Scientist: The target is a heme-degrading domain-containing protein from Microbacteriaceae.

Its sequence is: MSTTPDPAARDLLPILQEQNDRIGFVSFDHDDAFALGSALVQRAVAEGLAITVSIVFGEQRVFHAARPGTTADNDDWLARKFRVVSRYNVPSFLVSTKYRARGQDFNDATGLPINLYAAAGGAFPLRVNGSLIGMLGVSGLHESIDHDLAVWALESVRVASA

The starting minibinder is: GIITLTLSPAEFRRLKREALRAEVERKPFEVEDVAVRVNFPDGRTLLTTGVILTFEEDGKPTTQILPLGPDPLDLR

The two are predicted to dock like this:
Amino acid sequence: MSTTPDPAARDLLPILQEQNDRIGFVSFDHDDAFALGSALVQRAVAEGLAITVSIVFGEQRVFHAARPGTTADNDDWLARKFRVVSRYNVPSFLVSTKYRARGQDFNDATGLPINLYAAAGGAFPLRVNGSLIGMLGVSGLHESIDHDLAVWALESVRVASA
Amino acid sequence: GIITLTLSPAEFRRLKREALRAEVERKPFEVEDVAVRVNFPDGRTLLTTGVILTFEEDGKPTTQILPLGPDPLDLR
């Protein structure tokens, strides 16, 4: 019963793995972080999205902006999503989808406390030459939509800087 | 499994905007994450994420399948 695999989640895994394998940079500095975060904020303004956007380089917050309709609860969601990305070096949606495909609750299966780790989409690794140097996070909408916004922004900055 | 949609690029972009609009304006009571294959008129296909949104209208559930992911014209 608690071990009922989800076929829809299973079908998502190769898509999410491909995004994780493809999206990366050969350089990424503070100016790139500003451009990345600003793209998401501008889209949120244009489309009325109640999201919080955050970018961290390790412990340094290099971008953080919150749209109307969000609260400090979104900051807590981002911190917990970031802990998942930092721990597994993959997007938080890939982690949540993997456990859902297995029919498992992430926190129960791993023993990681729910007040510190949230396996929910919206956080994505920032990698330079394959090395994790930071993370981008989006919080406010459904997890797959938060994730899609993050991917869109990452690909937008990558195309523009080429 | 994977849900197949046949869409023009304009329809694909419109449906992606509807996913966001639904979150902001319509407040779906259920969201299901699914894999979607989009077939475009030029023969290209896109395997991407998507959602099945469920709304309640007059006490009856209504569902809508909406793709997410990049615009195929930007995937070069």

Colleague: All the structures and binding effects we discuss come from computation rather than measurement.

Scientist: For the first step, should I prioritize a binder carrying A19->G, D33->L and T49->D?

Colleague: No, predicted binding falls sharply, so the starting design remains the running best. Originally, binder A19 grazes target I145, and binder T49 rests on target L12. Binder D33 lies against the target's F93 and H142, forms a salt bridge with R100 and hydrogen bonds to H142 and S144. The variant has no reliable placement, so its contacts are unknown. Leucine cannot make those polar bonds, aspartate brings charge to a greasy contact, and glycine can loosen a helix, but the blame cannot be divided.

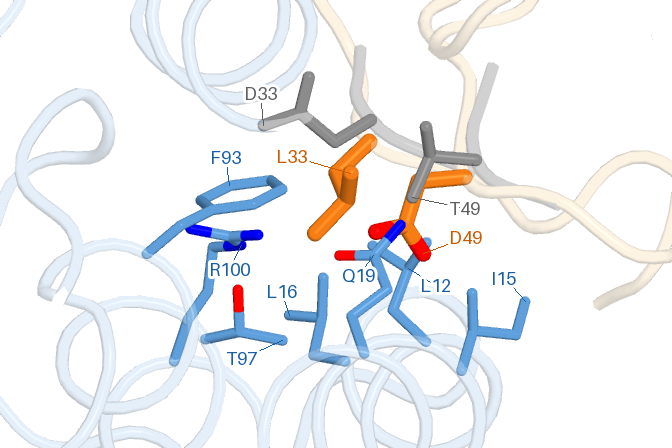
D33->L and T49->D, with the variant laid onto the earlier pose, showing old side chains in gray, new ones in orange and target residues including L12, F93 and R100 in blue. Each close-up shows one of several predicted models, with close polar atoms joined by dashes; the description keeps to bonds found in a majority of the models.

Scientist: Could G1->S boost the binder's affinity?

Colleague: Yes, it is predicted to, and it joins the running best. Glycine at the binder's tip only brushes target D11, whereas serine hydrogen bonds to it through the binder's backbone. Serine is less flexible, so it may help by steadying the chain end.

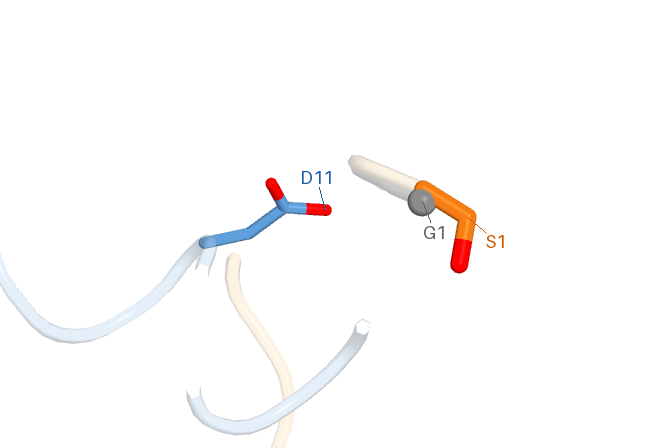
G1->S beside target D11.

Scientist: Does combining L20->V, E23->L and L47->W weaken binding?

Colleague: Yes, in the prediction it does, so these are dropped. Binder position 20 trades target L49 for I145. Leucine at binder position 23 still meets target H142 and I145, but loses L141 and the hydrogen bond to the H142 backbone. Binder W47 hardly reaches target I15, where leucine sat snugly. Elsewhere, binder A35 gains target L12, while binder D33 loses its hold on target H142. Any of these losses could matter.

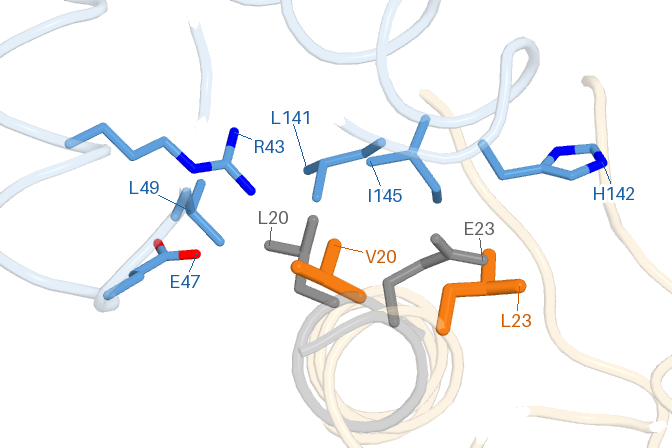
L20->V and E23->L near target L49, L141, H142 and I145.

Scientist: What is your verdict on L20->K: a help, a hindrance, or neither?

Colleague: A large hindrance to predicted binding, so leucine stays. L20, on the binder's helix, leans on target L49. Lysine instead lies along the target's R43, I145 and L149 and forms a salt bridge with D148. That bridge apparently cannot repay the lost leucine contact and a positive charge close to target R43.

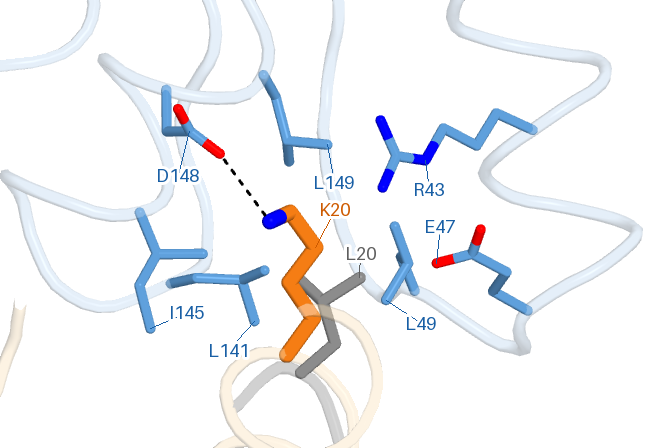
L20->K among target R43, L49, I145, D148 and L149.

Scientist: Choose one label for L68->I: beneficial, detrimental, or neutral.

Colleague: Detrimental, as modelled, and the running best stands. From a binder loop, L68 spans S144, I145 and D148 on a target helix. Isoleucine keeps only S144, and neighbouring binder G69 loses its backbone hydrogen bond to target D148. Branching close to the backbone may suit this loop poorly.

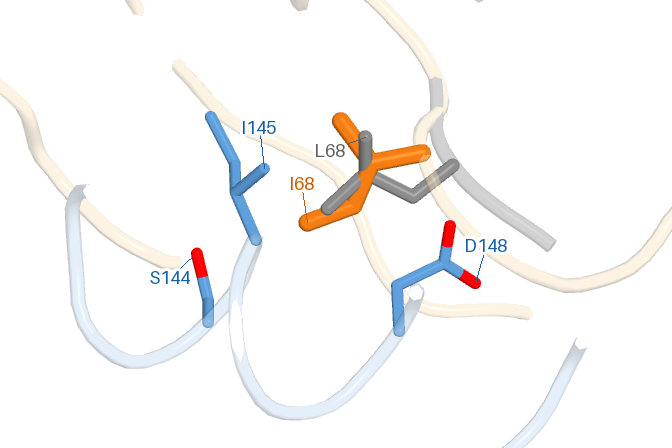
L68->I against target S144, I145 and D148.

Scientist: How does L68->F affect affinity?

Colleague: Computed affinity decreases, so this step is not kept. Phenylalanine covers target S144, I145 and D148 as leucine does, yet the bond from binder G69 to target D148 again disappears. The ring may nudge the loop without adding enough in return.

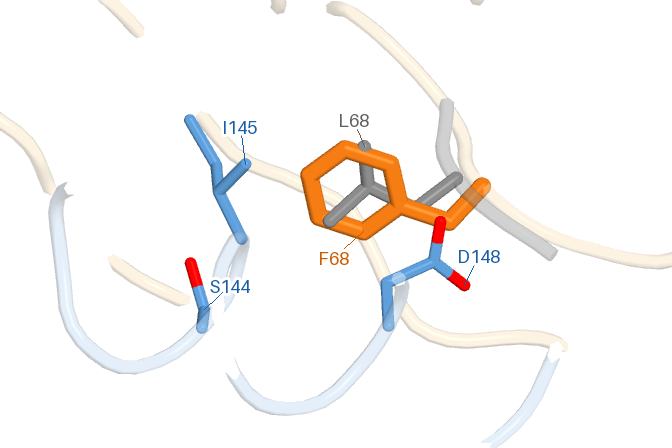
L68->F against target S144, I145 and D148.

Scientist: Should I prioritize L47->Q when choosing binders to make?

Colleague: No, leave it out; expected binding drops steeply. L47, on a binder strand, makes a hydrophobic contact with target I15. With glutamine, no dependable bound arrangement emerges. Since its size is similar, its polar amide is the likely problem.

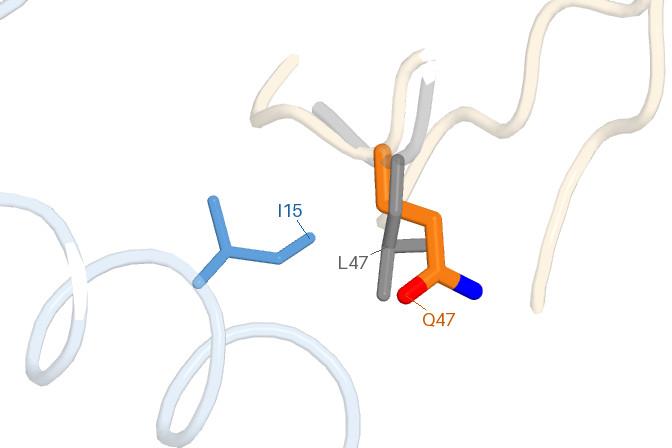
L47->Q beside target I15.

Scientist: Could E23->Y boost binding?

Colleague: Yes, modelled binding improves, and Y23 joins S1 in the running best. Like glutamate, tyrosine sits against target L141, H142 and I145 and hydrogen bonds to the H142 backbone. An uncharged ring plausibly suits this largely nonpolar patch better than a carboxylate. Nearby contacts adjust too: binder L66 takes over from binder L68 on target I145, and binder D33 stops pressing against target H142 while keeping its hydrogen bond.

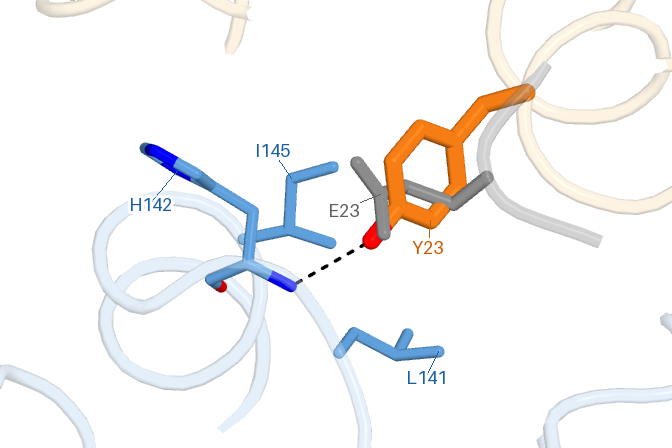
E23->Y beside target L141, H142 and I145.

Scientist: Does A35->S weaken binding?

Colleague: Yes, greatly, according to the prediction, so alanine stays. Either residue on this binder strand touches target D11, but with serine, binder I2 loses its own contact with D11. A hydroxyl may be costly to bury here, though so small a contact change hardly explains so large a drop.

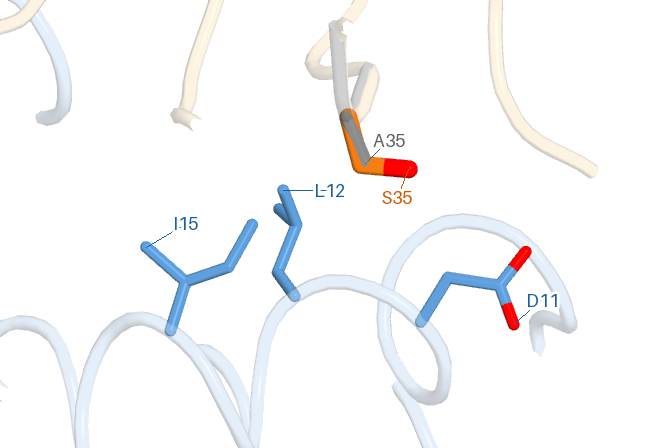
A35->S near target D11, L12 and I15.

Scientist: And A35->W: a help, a hindrance, or neither?

Colleague: A major hindrance to computed binding, and it is discarded. Where alanine meets target D11, tryptophan reaches target A8, L12 and R100, and the whole binder shifts. Binder L47 picks up target P7 and A8, and binder V51 meets target H142. However, binder I2 leaves target D11, and target H142 loses both its hydrogen bond with binder Y23 and its contact with binder V31. The bulky ring probably levers the binder out of place.

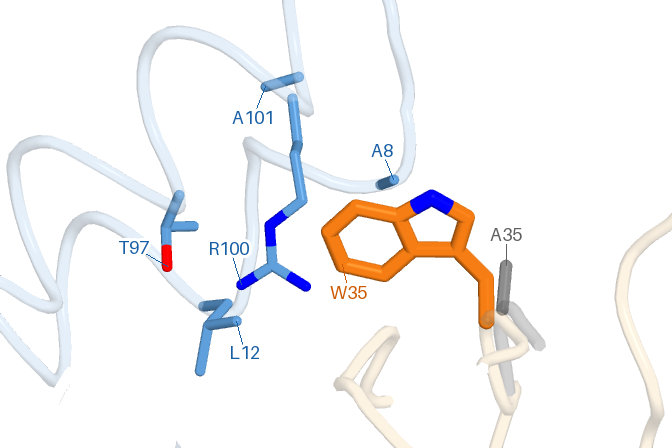
A35->W near target A8, L12 and R100, with the old binder laid onto the new pose.

Scientist: Which label fits V34->R, L68->F and D74->N together: beneficial, detrimental, or neutral?

Colleague: Beneficial for predicted binding, and all three enter the running best. Binder V34 only skims target L12, whereas arginine settles against target A8. Binder F68 adds target I145 to the S144 and D148 contacts that leucine has at this stage. Binder position 74 has no lasting target contact before or after. Binder T49 also gains target I15, while binder G69 loses its bond to target D148. No single replacement can take the credit, especially as L68->F alone is unfavorable in the earlier background.

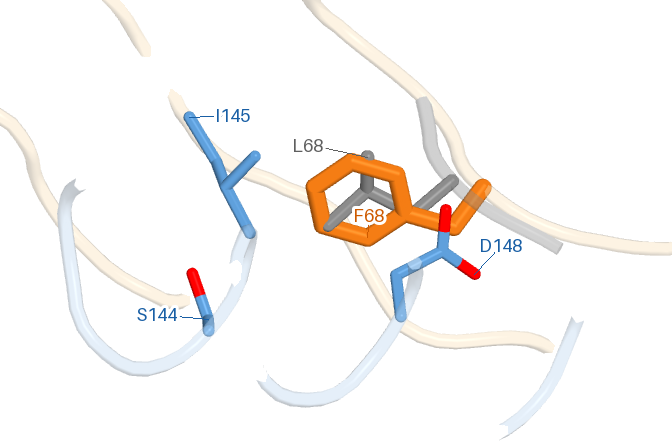
L68->F, from the combined step, beside target S144, I145 and D148.

Scientist: Evaluate the effect of F68->I on affinity.

Colleague: Predicted affinity decreases sharply, so F68 stays. Isoleucine retains target S144 and D148, but both it and binder L66 lose touch with target I145. Binder S1 regains its backbone bond to target D11, which has lapsed in the running best, without rescuing the design. As before, isoleucine's shape may be awkward for this loop.

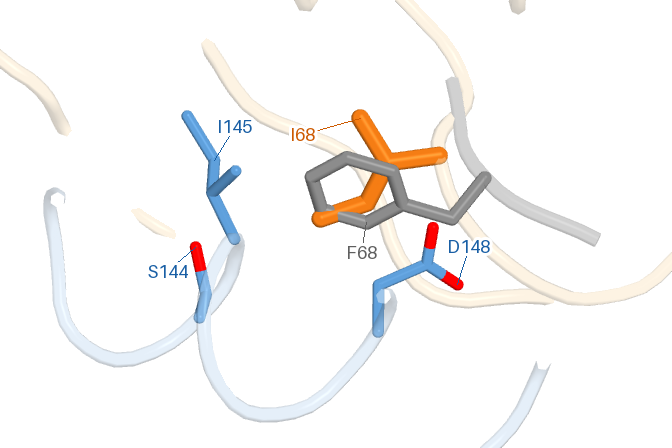
F68->I against target S144, I145 and D148.

Scientist: Should I give F68->Y priority?

Colleague: No, computed binding falls, and the running best is unchanged. Tyrosine keeps the ring's contacts with target S144, I145 and D148 and adds a hydrogen bond to S144. Binder S1 bonds to target D11 again, and binder D33 nestles back against target H142. These gains don't explain the result. Perhaps stripping water from the hydroxyl costs more than its bond returns.

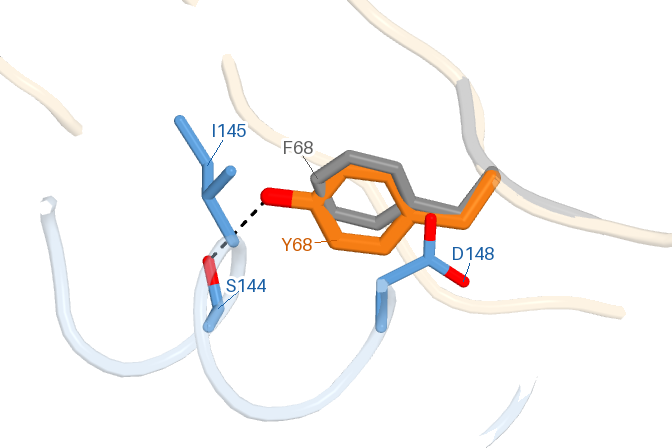
F68->Y against target S144, I145 and D148.

Scientist: Could L20->F, R34->E and L47->Y together boost affinity?

Colleague: No, they are expected to reduce it greatly, and none is kept. Binder F20 holds on to target L49 and adds I145. But binder E34 loses arginine's contact with target A8, binder Y47 leaves target I15 and merely grazes D11, and binder F68 loses target S144. The loosened strand contacts are plausible culprits, though this step cannot separate the replacements.

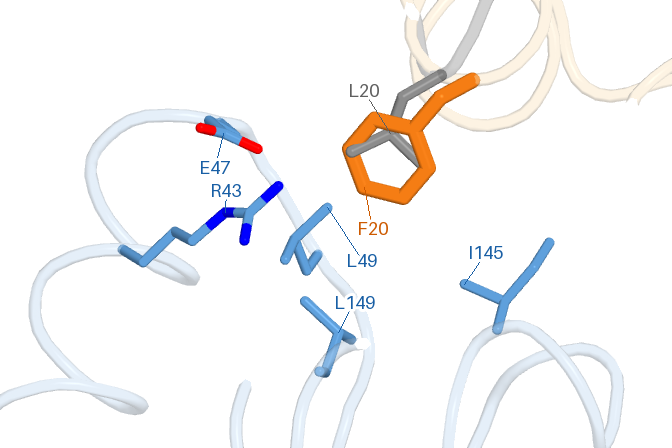
L20->F among target R43, E47, L49, I145 and L149.

Scientist: Does F68->A weaken binding?

Colleague: No, predicted binding looks about the same, and without a gain F68 stays. Alanine gives up target S144 and I145, touching only D148. Binder T49 meanwhile exchanges its contact with target I15 for a hydrogen bond to target D148, which may compensate. A large side chain thus seems dispensable at binder position 68, and lost contact there cannot by itself explain isoleucine's results.

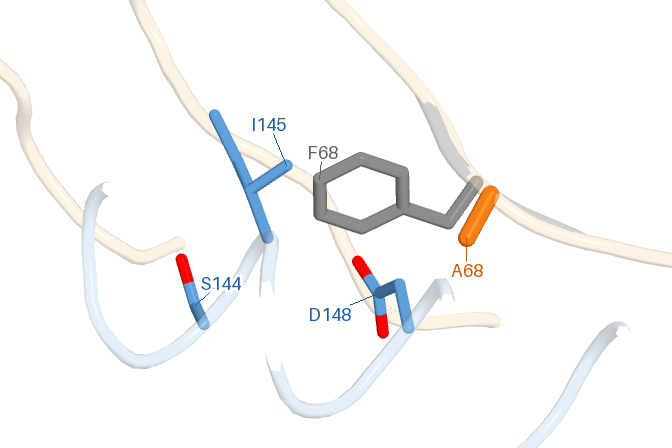
F68->A against target S144, I145 and D148.

Scientist: Your verdict on L20->E: a help, a hindrance, or neither?

Colleague: A severe hindrance to modelled binding, so L20 remains. Glutamate keeps the contact with target L49, adds I145 and L149, and forms a salt bridge with R43, but lies near the target's acidic E47 and D148. Binder D33 also loses its hydrogen bond to target H142, and binder L66 leaves target I145. Recalling lysine, I infer that either charge meets repulsion in this hydrophobic patch with its mixed-charge rim.

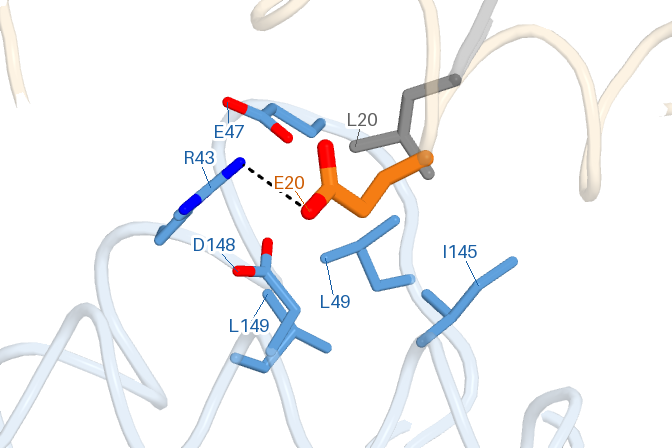
L20->E among target R43, E47, L49, I145, D148 and L149.

Scientist: Which design comes out best overall?

Colleague: The one carrying G1->S, E23->Y, V34->R, L68->F and D74->N. It is predicted to bind far better than the start, with a confidently modelled interface.

Its sequence is: SIITLTLSPAEFRRLKREALRAYVERKPFEVEDRAVRVNFPDGRTLLTTGVILTFEEDGKPTTQILPFGPDPLNLR

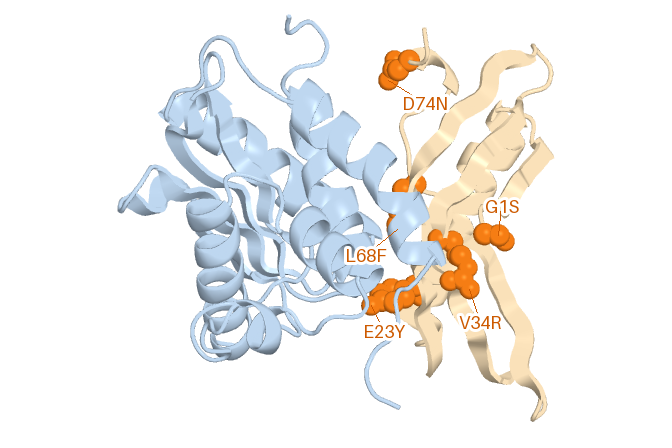
The whole final complex, with the target pale blue, the binder pale orange and side chains that differ from the start as orange spheres.

Scientist: So what does this target want from a binder?

Colleague: The predictions favor uncharged cover for the target's L49, L141, H142 and I145. The binder supplies leucine at 20 and tyrosine at 23, which also bonds to the target backbone, supported by V31 and L66. Binder D33 provides the polar links to target R100, H142 and S144, although it is never replaced alone.

Along the target helix bearing A8, D11, L12 and I15, they favor a small, nonpolar alanine at binder position 35 and leucine at 47, with the binder's I2, R34 and T49 alongside. Serine is preferred to glycine at binder position 1, though its hydrogen bond does not persist. Binder position 68, facing the target's S144 to D148 stretch, accepts phenylalanine or alanine in the final background.

On the binder, the predictions argue against either charge at 20, serine or tryptophan at 35, glutamine at 47, and isoleucine or tyrosine at 68. Large rings at 47 are suspect too, but appear only in combined steps. An extra salt bridge or hydrogen bond is no guarantee of better predicted binding, because the side chain must also suit the shape and charge around it.